The starting design was an antibody Fv that had no confidently predicted position on its target, a bromodomain of human Bromodomain-containing protein 2. All structures and binding outcomes here were computed, not measured. Residues were numbered sequentially along each chain.

Starting design: VH: QVQLVQSGAEVKKPGASVKVSCKAFGYTFTDAFIHWVRQAPGQGLEWVGWIYADKGNTNYAQKFQGRVTMTRDTSISTAYMELSRLRSDDTAVYYCARLLDDGTGMDIWGQGTMVTVSS VL: DIQMTQSPSSVSASVGDRVTIACRASESIDIDVNWYQQRPGKAPQLLIYAADDLESGVPSRFSGSGSGTDFTLTINSLQPEDFATYYCQQIRGLPQTFGGGTKLEIK

Target: RVTNQLQYLHKVVMKALWKHQFAWPFRQPVDAVKLGLPDYHKIIKQPMDMGTIKRRLENNYYWAASECMQDFNTMFTNCYIYNKPTDDIVLMAQTLEKIFLQKVASM

Modelled complex:
Amino acid sequence: RVTNQLQYLHKVVMKALWKHQFAWPFRQPVDAVKLGLPDYHKIIKQPMDMGTIKRRLENNYYWAASECMQDFNTMFTNCYIYNKPTDDIVLMAQTLEKIFLQKVASM
Amino acid sequence: QVQLVQSGAEVKKPGASVKVSCKAFGYTFTDAFIHWVRQAPGQGLEWVGWIYADKGNTNYAQKFQGRVTMTRDTSISTAYMELSRLRSDDTAVYYCARLLDDGTGMDIWGQGTMVTVSS
Amino acid sequence: DIQMTQSPSSVSASVGDRVTIACRASESIDIDVNWYQQRPGKAPQLLIYAADDLESGVPSRFSGSGSGTDFTLTINSLQPEDFATYYCQQIRGLPQTFGGGTKLEIK
């Protein structure tokens, strides 16, 4: 379904996040084999990434903005659960999440 | 008006240290990374590292690891780069540049600080 | 470290000409490339980010393209103020790295 809020999440929020300097680890699903993370899928039961969210937005998968926002929250939370607080990837996720929350507050 | 204003030119001897300041105006200092980039005379641009103004986290290029320290003072919206054990090949213009949290490029640059290292 | 190989190192052109500057990454960096202009004696200025997006205030005669390893900056209908040195920058990996520069000179 297409709503004004879903269009905003697609054309404003995802556009800003996708092109960000820290976006690249989040543009596709975590490849546990390539990254040498054999326990990733034991710890993370609901993988999520911006590539998946973007395809869902393009294909009108979501009924409501809250479903899309939940996928973003899942992506960020997965990063915080799996990684150490001091890992560079956590700073990258926190930076993207700050932007996400700022843009959503304007929605 | 958004701008970054750097401290003045420095002349140093080999083995000394230099500390360059970068004061931010016209935007929320903690919403950005401050990158440091240097340019030797007649040469291209070389990334030194960044500091995140909000949290103070840093990342340095490996060649400067152990010689560079980046800090900031959020109360005066100022970032600093200190380079120790100076060599003649550290002679360069040192730039600070803003990268906003929600940005993708260094959109505001300081005027540059010439550091000359000579015996 | 990701190397950025920029070509040509210099180019001589006339006002009104079209110029294309190339940048090649040593490994795939998706769209994580910025372009800067540096006039003599001045700090660099951001022109293009995320491979093909113009920074606010940059004239439309500038354009960027590419993804993966091969990127180009194109200047249509050169103006006198365009005679400067141009740098590409990758922001995918740390350390971030710049190309060697392309000096654009008046013919």
């Amino acid at each position: 379904r297409v709503t004004n809020q879903l269009q905003y999440l697609h054309k404003v929020v995802m556009k800003a996040l996708w092109k960000h300097q820290f976006a690249w680890p989040f543009r596709q699903p975590v490849d546990a084999v390539k990254l040498g993370l054999p326990d990733y899928h034991k710890i993370i039961k609901q993988p999520m990434d911006m590539g998946t969210i973007k395809r869902r937005l393009e294909n009108n998968y979501y009924w409501a903005a809250s479903e899309c926002m939940q996928d973003f929250n899942t992506m960020f939370t997965n990063c915080y659960i799996y990684n150490k607080p001091t890992d560079d990837i956590v700073l990258m996720a926190q930076t993207l999440e700050k932007i996400f929350l700022q843009k959503v507050a304007s929605m | 008006q958004v701008q970054l204003v750097q401290s003045g030119a420095e002349v140093k001897k080999p083995g000394a240290s230099v500390k360059v300041s970068c004061k931010a105006f016209g935007y929320t200092f903690t919403d950005a990374f401050i990158h440091w980039v240097r340019q030797a005379p007649g040469q291209g641009l070389e990334w030194v590292g960044w500091i995140y103004a909000d949290k103070g986290n840093t990342n340095y290029a490996q060649k400067f690891q152990g010689r560079v320290t980046m800090t900031r003072d959020t109360s005066i919206s100022t970032a600093y780069m200190e380079l120790s054990r100076l060599r003649s090949d550290d002679t360069a213009v040192y730039y600070c540049a803003r990268l906003l949290d929600d940005g993708t490029g260094m959109d505001i640059w300081g005027q540059g600080t010439m550091v000359t290292v000579s015996s | 470290d990701i190397q950025m190989t920029q070509s040509p190192s210099s180019v001589s052109a006339s006002v009104g000409d079209r110029v294309t500057i190339a940048c090649r990454a040593s490994e795939s960096i998706d769209i994580d490339v910025n372009w800067y202009q540096q006039r003599p004696g001045k700090a660099p200025q951001l022109l293009i980010y995320a491979a093909d997006d113009l920074e606010s205030g940059v004239p439309s005669r500038f354009s960027g393209s590419g993804s993966g390893t091969d990127f180009t900056l194109t200047i249509n209908s050169l103006q006198p103020e365009d005679f400067a040195t141009y740098y590409c920058q990758q922001i995918r990996g740390l350390p971030q790295t710049f190309g060697g520069g392309t000096k654009l000179e008046i013919k």

The first design combined heavy-chain D101E and T104V with light-chain R92H; without a pose, the old residues had no assignable contacts. When these went in, predicted affinity rose, and this design became the parent, the best so far and the base for further edits. Heavy-chain Glu101 made a backbone hydrogen bond to target His20 and lay against target Lys98 in a salt bridge, while heavy-chain Val104 rested on target Lys19. Light-chain His92 met target Trp24 through packing and a backbone hydrogen bond. Glutamate's longer reach may have helped, but no single edit could be credited.

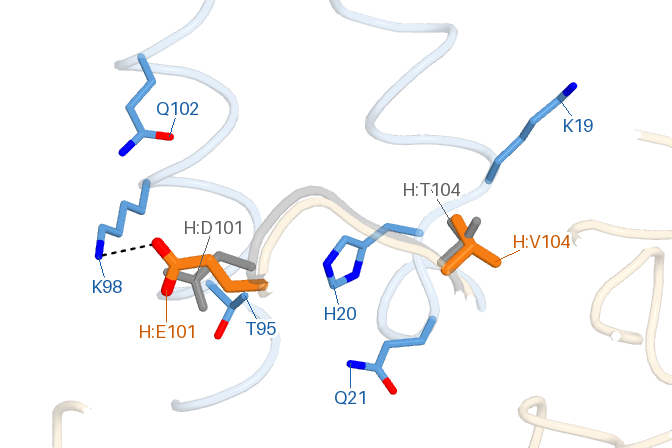
Heavy-chain D101E and T104V near target Lys19, His20 and Lys98, with old side chains gray, new ones orange and target residues blue. The close-ups each come from a single predicted structure, whose polar contacts are dashed; only those that persist from model to model count as bonds in the text.

Light-chain D30I replaced a CDR-L1 aspartate that formed a salt bridge with target Arg27. The call was that predicted binding went down. The Fv no longer docked with confidence, probably because isoleucine could not pair with the arginine's charge.

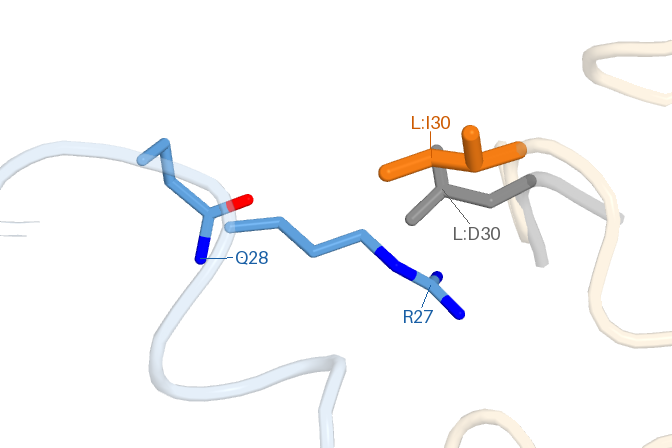
Light-chain D30I beside target Arg27 and Gln28.

Heavy-chain D102T was logged with light-chain I91V and Q96V. Heavy-chain Asp102 had rested on target Ile99, while light-chain Ile91 leaned on target Gln21 and light-chain Gln96 grazed it. Modelled affinity worsened. No reliable pose remained, so the loss could not be traced to one edit.

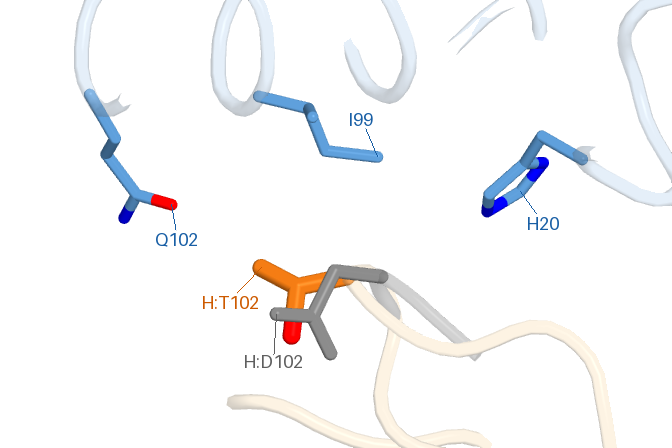
Heavy-chain D102T with target His20, Ile99 and Gln102.

Light-chain D30N and G93S changed the aspartate paired with target Arg27 and a glycine that brushed target Trp24. Predicted affinity was classed as compromised, and the pose again became uncertain. Asparagine kept aspartate's shape without its charge, which, alongside D30I, suggested that the charge mattered.

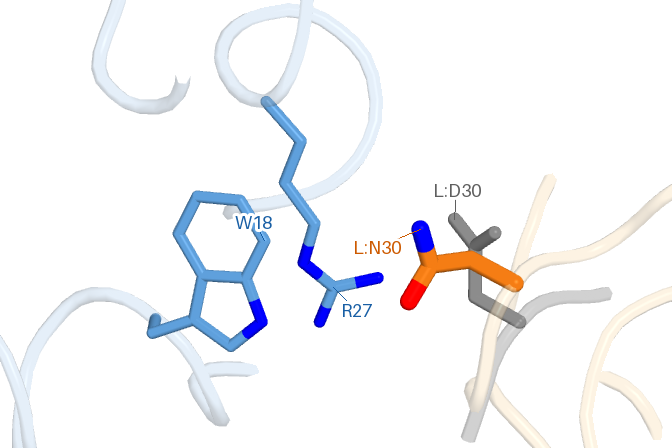
Light-chain D30N near target Trp18 and Arg27.

Light-chain L94Y replaced a CDR-L3 leucine that had no lasting contact with the target. With tyrosine in place, computed affinity rose, and the edit was carried forward. The ring only grazed target Phe22, while light-chain Ile31 gained packing against target Lys19. The larger side chain may have adjusted how the light chain sat, though such light contact explained little.

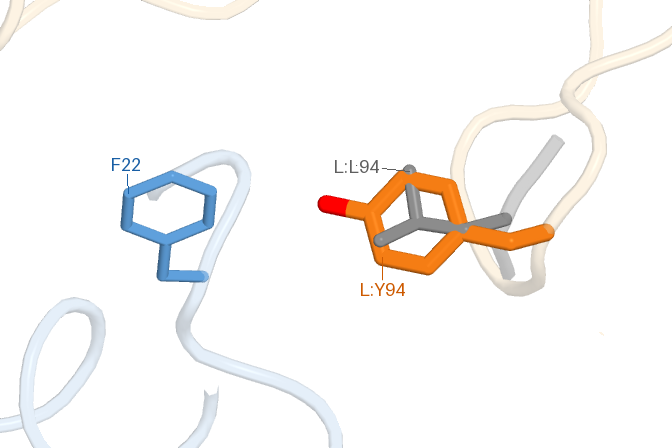
Light-chain L94Y beside target Phe22.

Heavy-chain N59K altered a CDR-H2 asparagine that hydrogen-bonded to target Asp88. Predicted binding came out about flat, and the parent was kept. The lysine formed a salt bridge with that aspartate, but light-chain Ile31 left target Lys19. Trading one polar contact for another probably brought little net gain.

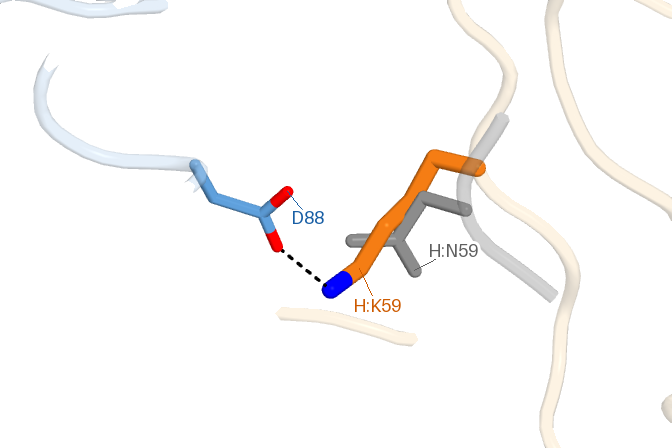
Heavy-chain N59K beside target Asp88.

Heavy-chain N57I was entered next, at a CDR-H2 asparagine lying against target Leu91. Expected affinity worsened. Isoleucine still packed against the leucine, while light-chain Ile31 lost target Lys19. That same loss had been tolerated with N59K, so the contacts did not explain the drop.

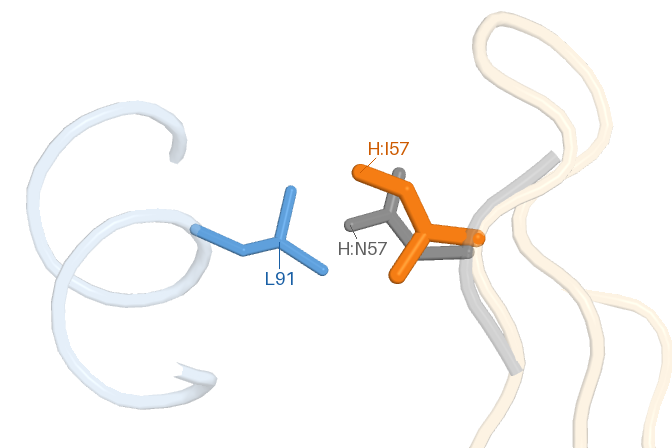
Heavy-chain N57I beside target Leu91.

Heavy-chain L99V and light-chain G93S changed a leucine packed against target Gln21 and a glycine with no steady contact in this parent. Predicted affinity was classed as improved, and both edits were kept. Heavy-chain Val99 only brushed target Gln21, as light-chain Ser93 did target Trp24. However, heavy-chain Leu100 and Gly103 gained backbone hydrogen bonds to target Gln21, and light-chain Asp52 formed a salt bridge with target Lys19. The smaller valine may have let CDR-H3 close around the glutamine, although neither edit was tried alone.

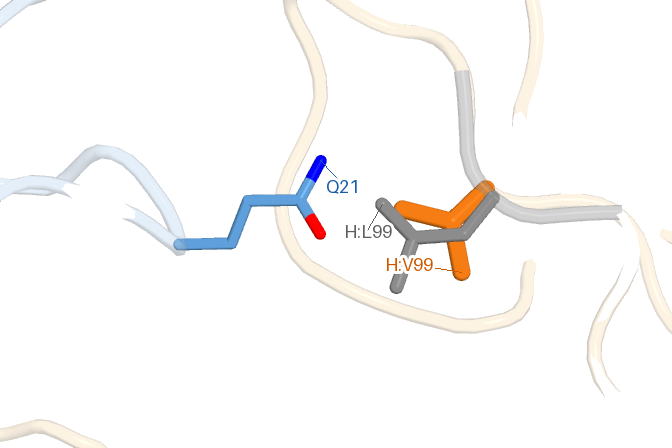
Heavy-chain L99V beside target Gln21.

Light-chain I91M replaced the CDR-L3 isoleucine that leaned on target Gln21. When methionine went in, predicted affinity fell sharply. It still packed there, but heavy-chain Lys55, Asn59 and Leu100 lost their hydrogen bonds to target Gln94, Asp88 and Gln21, respectively. The longer side chain probably crowded the site and shifted the target against the heavy chain.

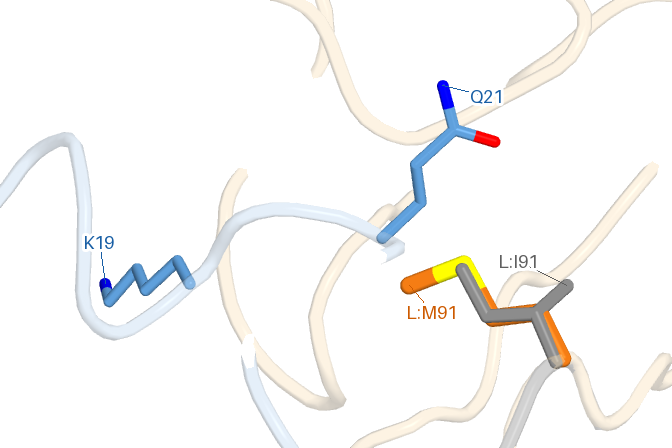
Light-chain I91M near target Lys19 and Gln21.

Another design joined heavy-chain Y52H with light-chain H92R and S93G. The tyrosine had rested on target Leu91, the histidine had held target Trp24 by packing and a backbone hydrogen bond, and the serine had skimmed that tryptophan. The call was for lower predicted binding. Heavy-chain His52 scarcely reached the leucine, and light-chain Gly93 made no stable contact. Light-chain Arg92 kept the histidine's contacts but brought a positive charge near target Arg27. Despite some new packing elsewhere, heavy-chain hydrogen bonds to target Gln21 and Asp88 were lost. Charge repulsion and the smaller ring were both plausible causes.

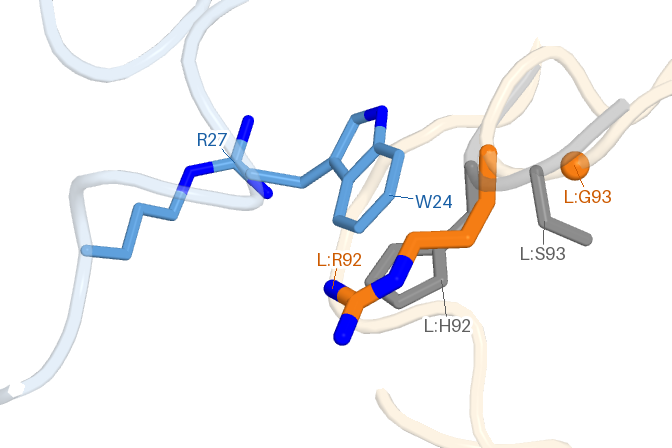
Light-chain H92R and S93G near target Trp24 and Arg27.

Heavy-chain V99E and G103H were logged together, replacing a valine that grazed target Gln21 and a glycine whose backbone hydrogen-bonded to it. Modelled affinity worsened greatly. Heavy-chain Glu99 and light-chain Gln96 now hydrogen-bonded to the glutamine, and heavy-chain Asp54 paired with target Lys98, but the new histidine found no steady partner. Heavy-chain Trp50 and Tyr52 came off target Leu91, and heavy-chain Asn59 lost target Asp88. Added bulk or charge in CDR-H3 may have displaced CDR-H2, costing more than the new polar contacts returned.

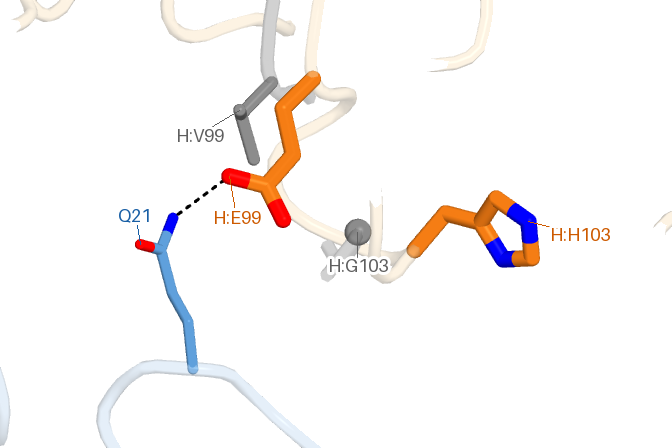
Heavy-chain V99E and G103H with target Gln21.

Light-chain V33L enlarged a CDR-L1 residue with no persistent target contact. Predicted affinity was classed as essentially unaltered, and the parent stayed. Leucine likewise made no steady contact. Light-chain Asp52 lost its salt bridge to target Lys19, which suggested that this pair was dispensable.

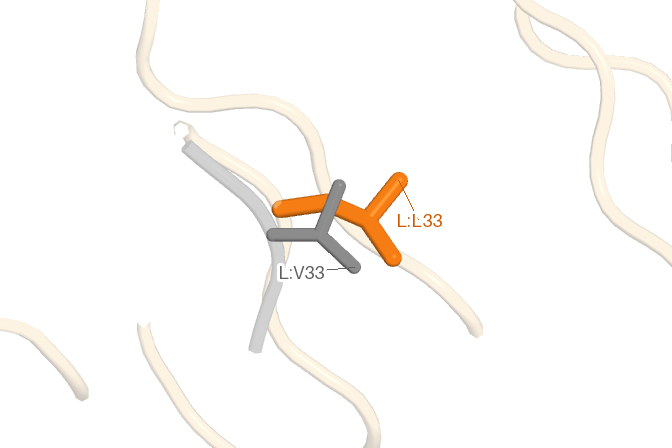
Light-chain V33L, with no target residue close enough to draw.

Light-chain P95Q replaced a CDR-L3 proline that had no regular contact with the target. With glutamine there, computed affinity rose, and this design became the parent. The glutamine did not engage the target either, but neighbouring light-chain Tyr94 now packed against target Trp24, Asp88 and Met92. Heavy-chain Asn59 lost its hydrogen bond to target Asp88, and light-chain His92 its backbone bond to target Trp24. Removing proline's backbone constraint probably let the loop seat the tyrosine.

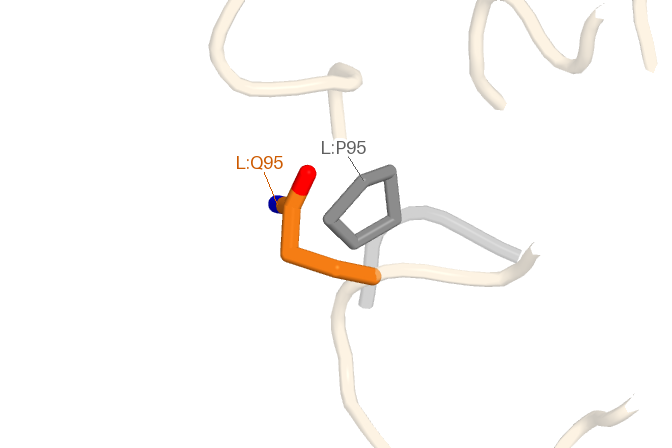
Light-chain P95Q, with no target residue near enough to show.

Light-chain I91T changed an isoleucine that packed against target Gln21 and, in this parent, made a backbone hydrogen bond to target Trp24. Predicted binding was called roughly flat, and the edit was not kept. Threonine retained the backbone bond but not the packing. Heavy-chain Leu100 and Gly103 lost their bonds to target Gln21, while the glycine gained one to target His20 and light-chain Tyr49 met target Lys19. These changes may have balanced, with compact threonine fitting where methionine had not.

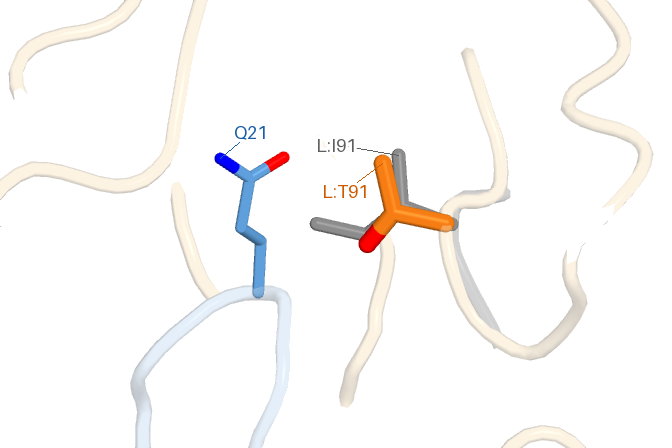
Light-chain I91T beside target Gln21.

The best design overall was the one that added light-chain P95Q. It also carried heavy-chain L99V, D101E and T104V and light-chain R92H, G93S and L94Y. It had a confidently modelled interface and was predicted to bind far better than the start.

Best design: VH: QVQLVQSGAEVKKPGASVKVSCKAFGYTFTDAFIHWVRQAPGQGLEWVGWIYADKGNTNYAQKFQGRVTMTRDTSISTAYMELSRLRSDDTAVYYCARVLEDGVGMDIWGQGTMVTVSS VL: DIQMTQSPSSVSASVGDRVTIACRASESIDIDVNWYQQRPGKAPQLLIYAADDLESGVPSRFSGSGSGTDFTLTINSLQPEDFATYYCQQIHSYQQTFGGGTKLEIK

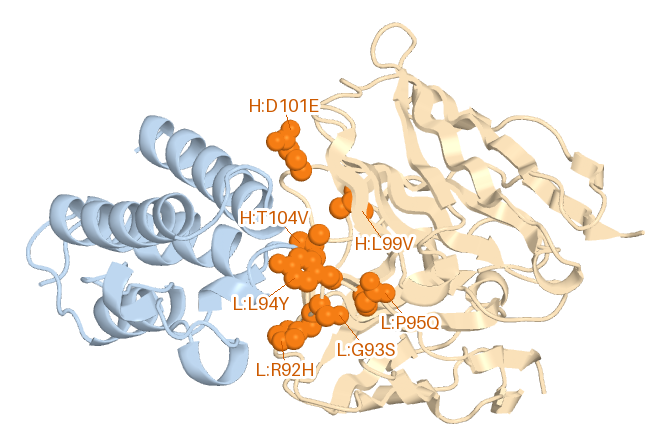
The whole final complex, with the target pale blue, the binder pale orange and side chains that differ from the start as orange spheres.

The predictions favored acidic side chains facing the target's basic ones: light-chain Asp30 and Asp32 at target Arg27, light-chain Asp53 at target Lys19, and heavy-chain Glu101 at target Lys98. They also favored aromatic packing, with heavy-chain Trp50 and Tyr52 on target Leu91, heavy-chain Phe33 on target Phe22, and light-chain His92 and Tyr94 on target Trp24, the tyrosine followed by glutamine rather than proline. Around target Gln21, they preferred compact residues that left room for backbone hydrogen bonds: heavy-chain Val99 and Gly103, and isoleucine or threonine at light-chain 91. They argued against neutralizing light-chain Asp30, putting isoleucine at heavy-chain 57 and, less certainly, placing a positive charge near target Arg27. The steepest predicted losses came in designs that put longer or bulkier side chains around target Gln21.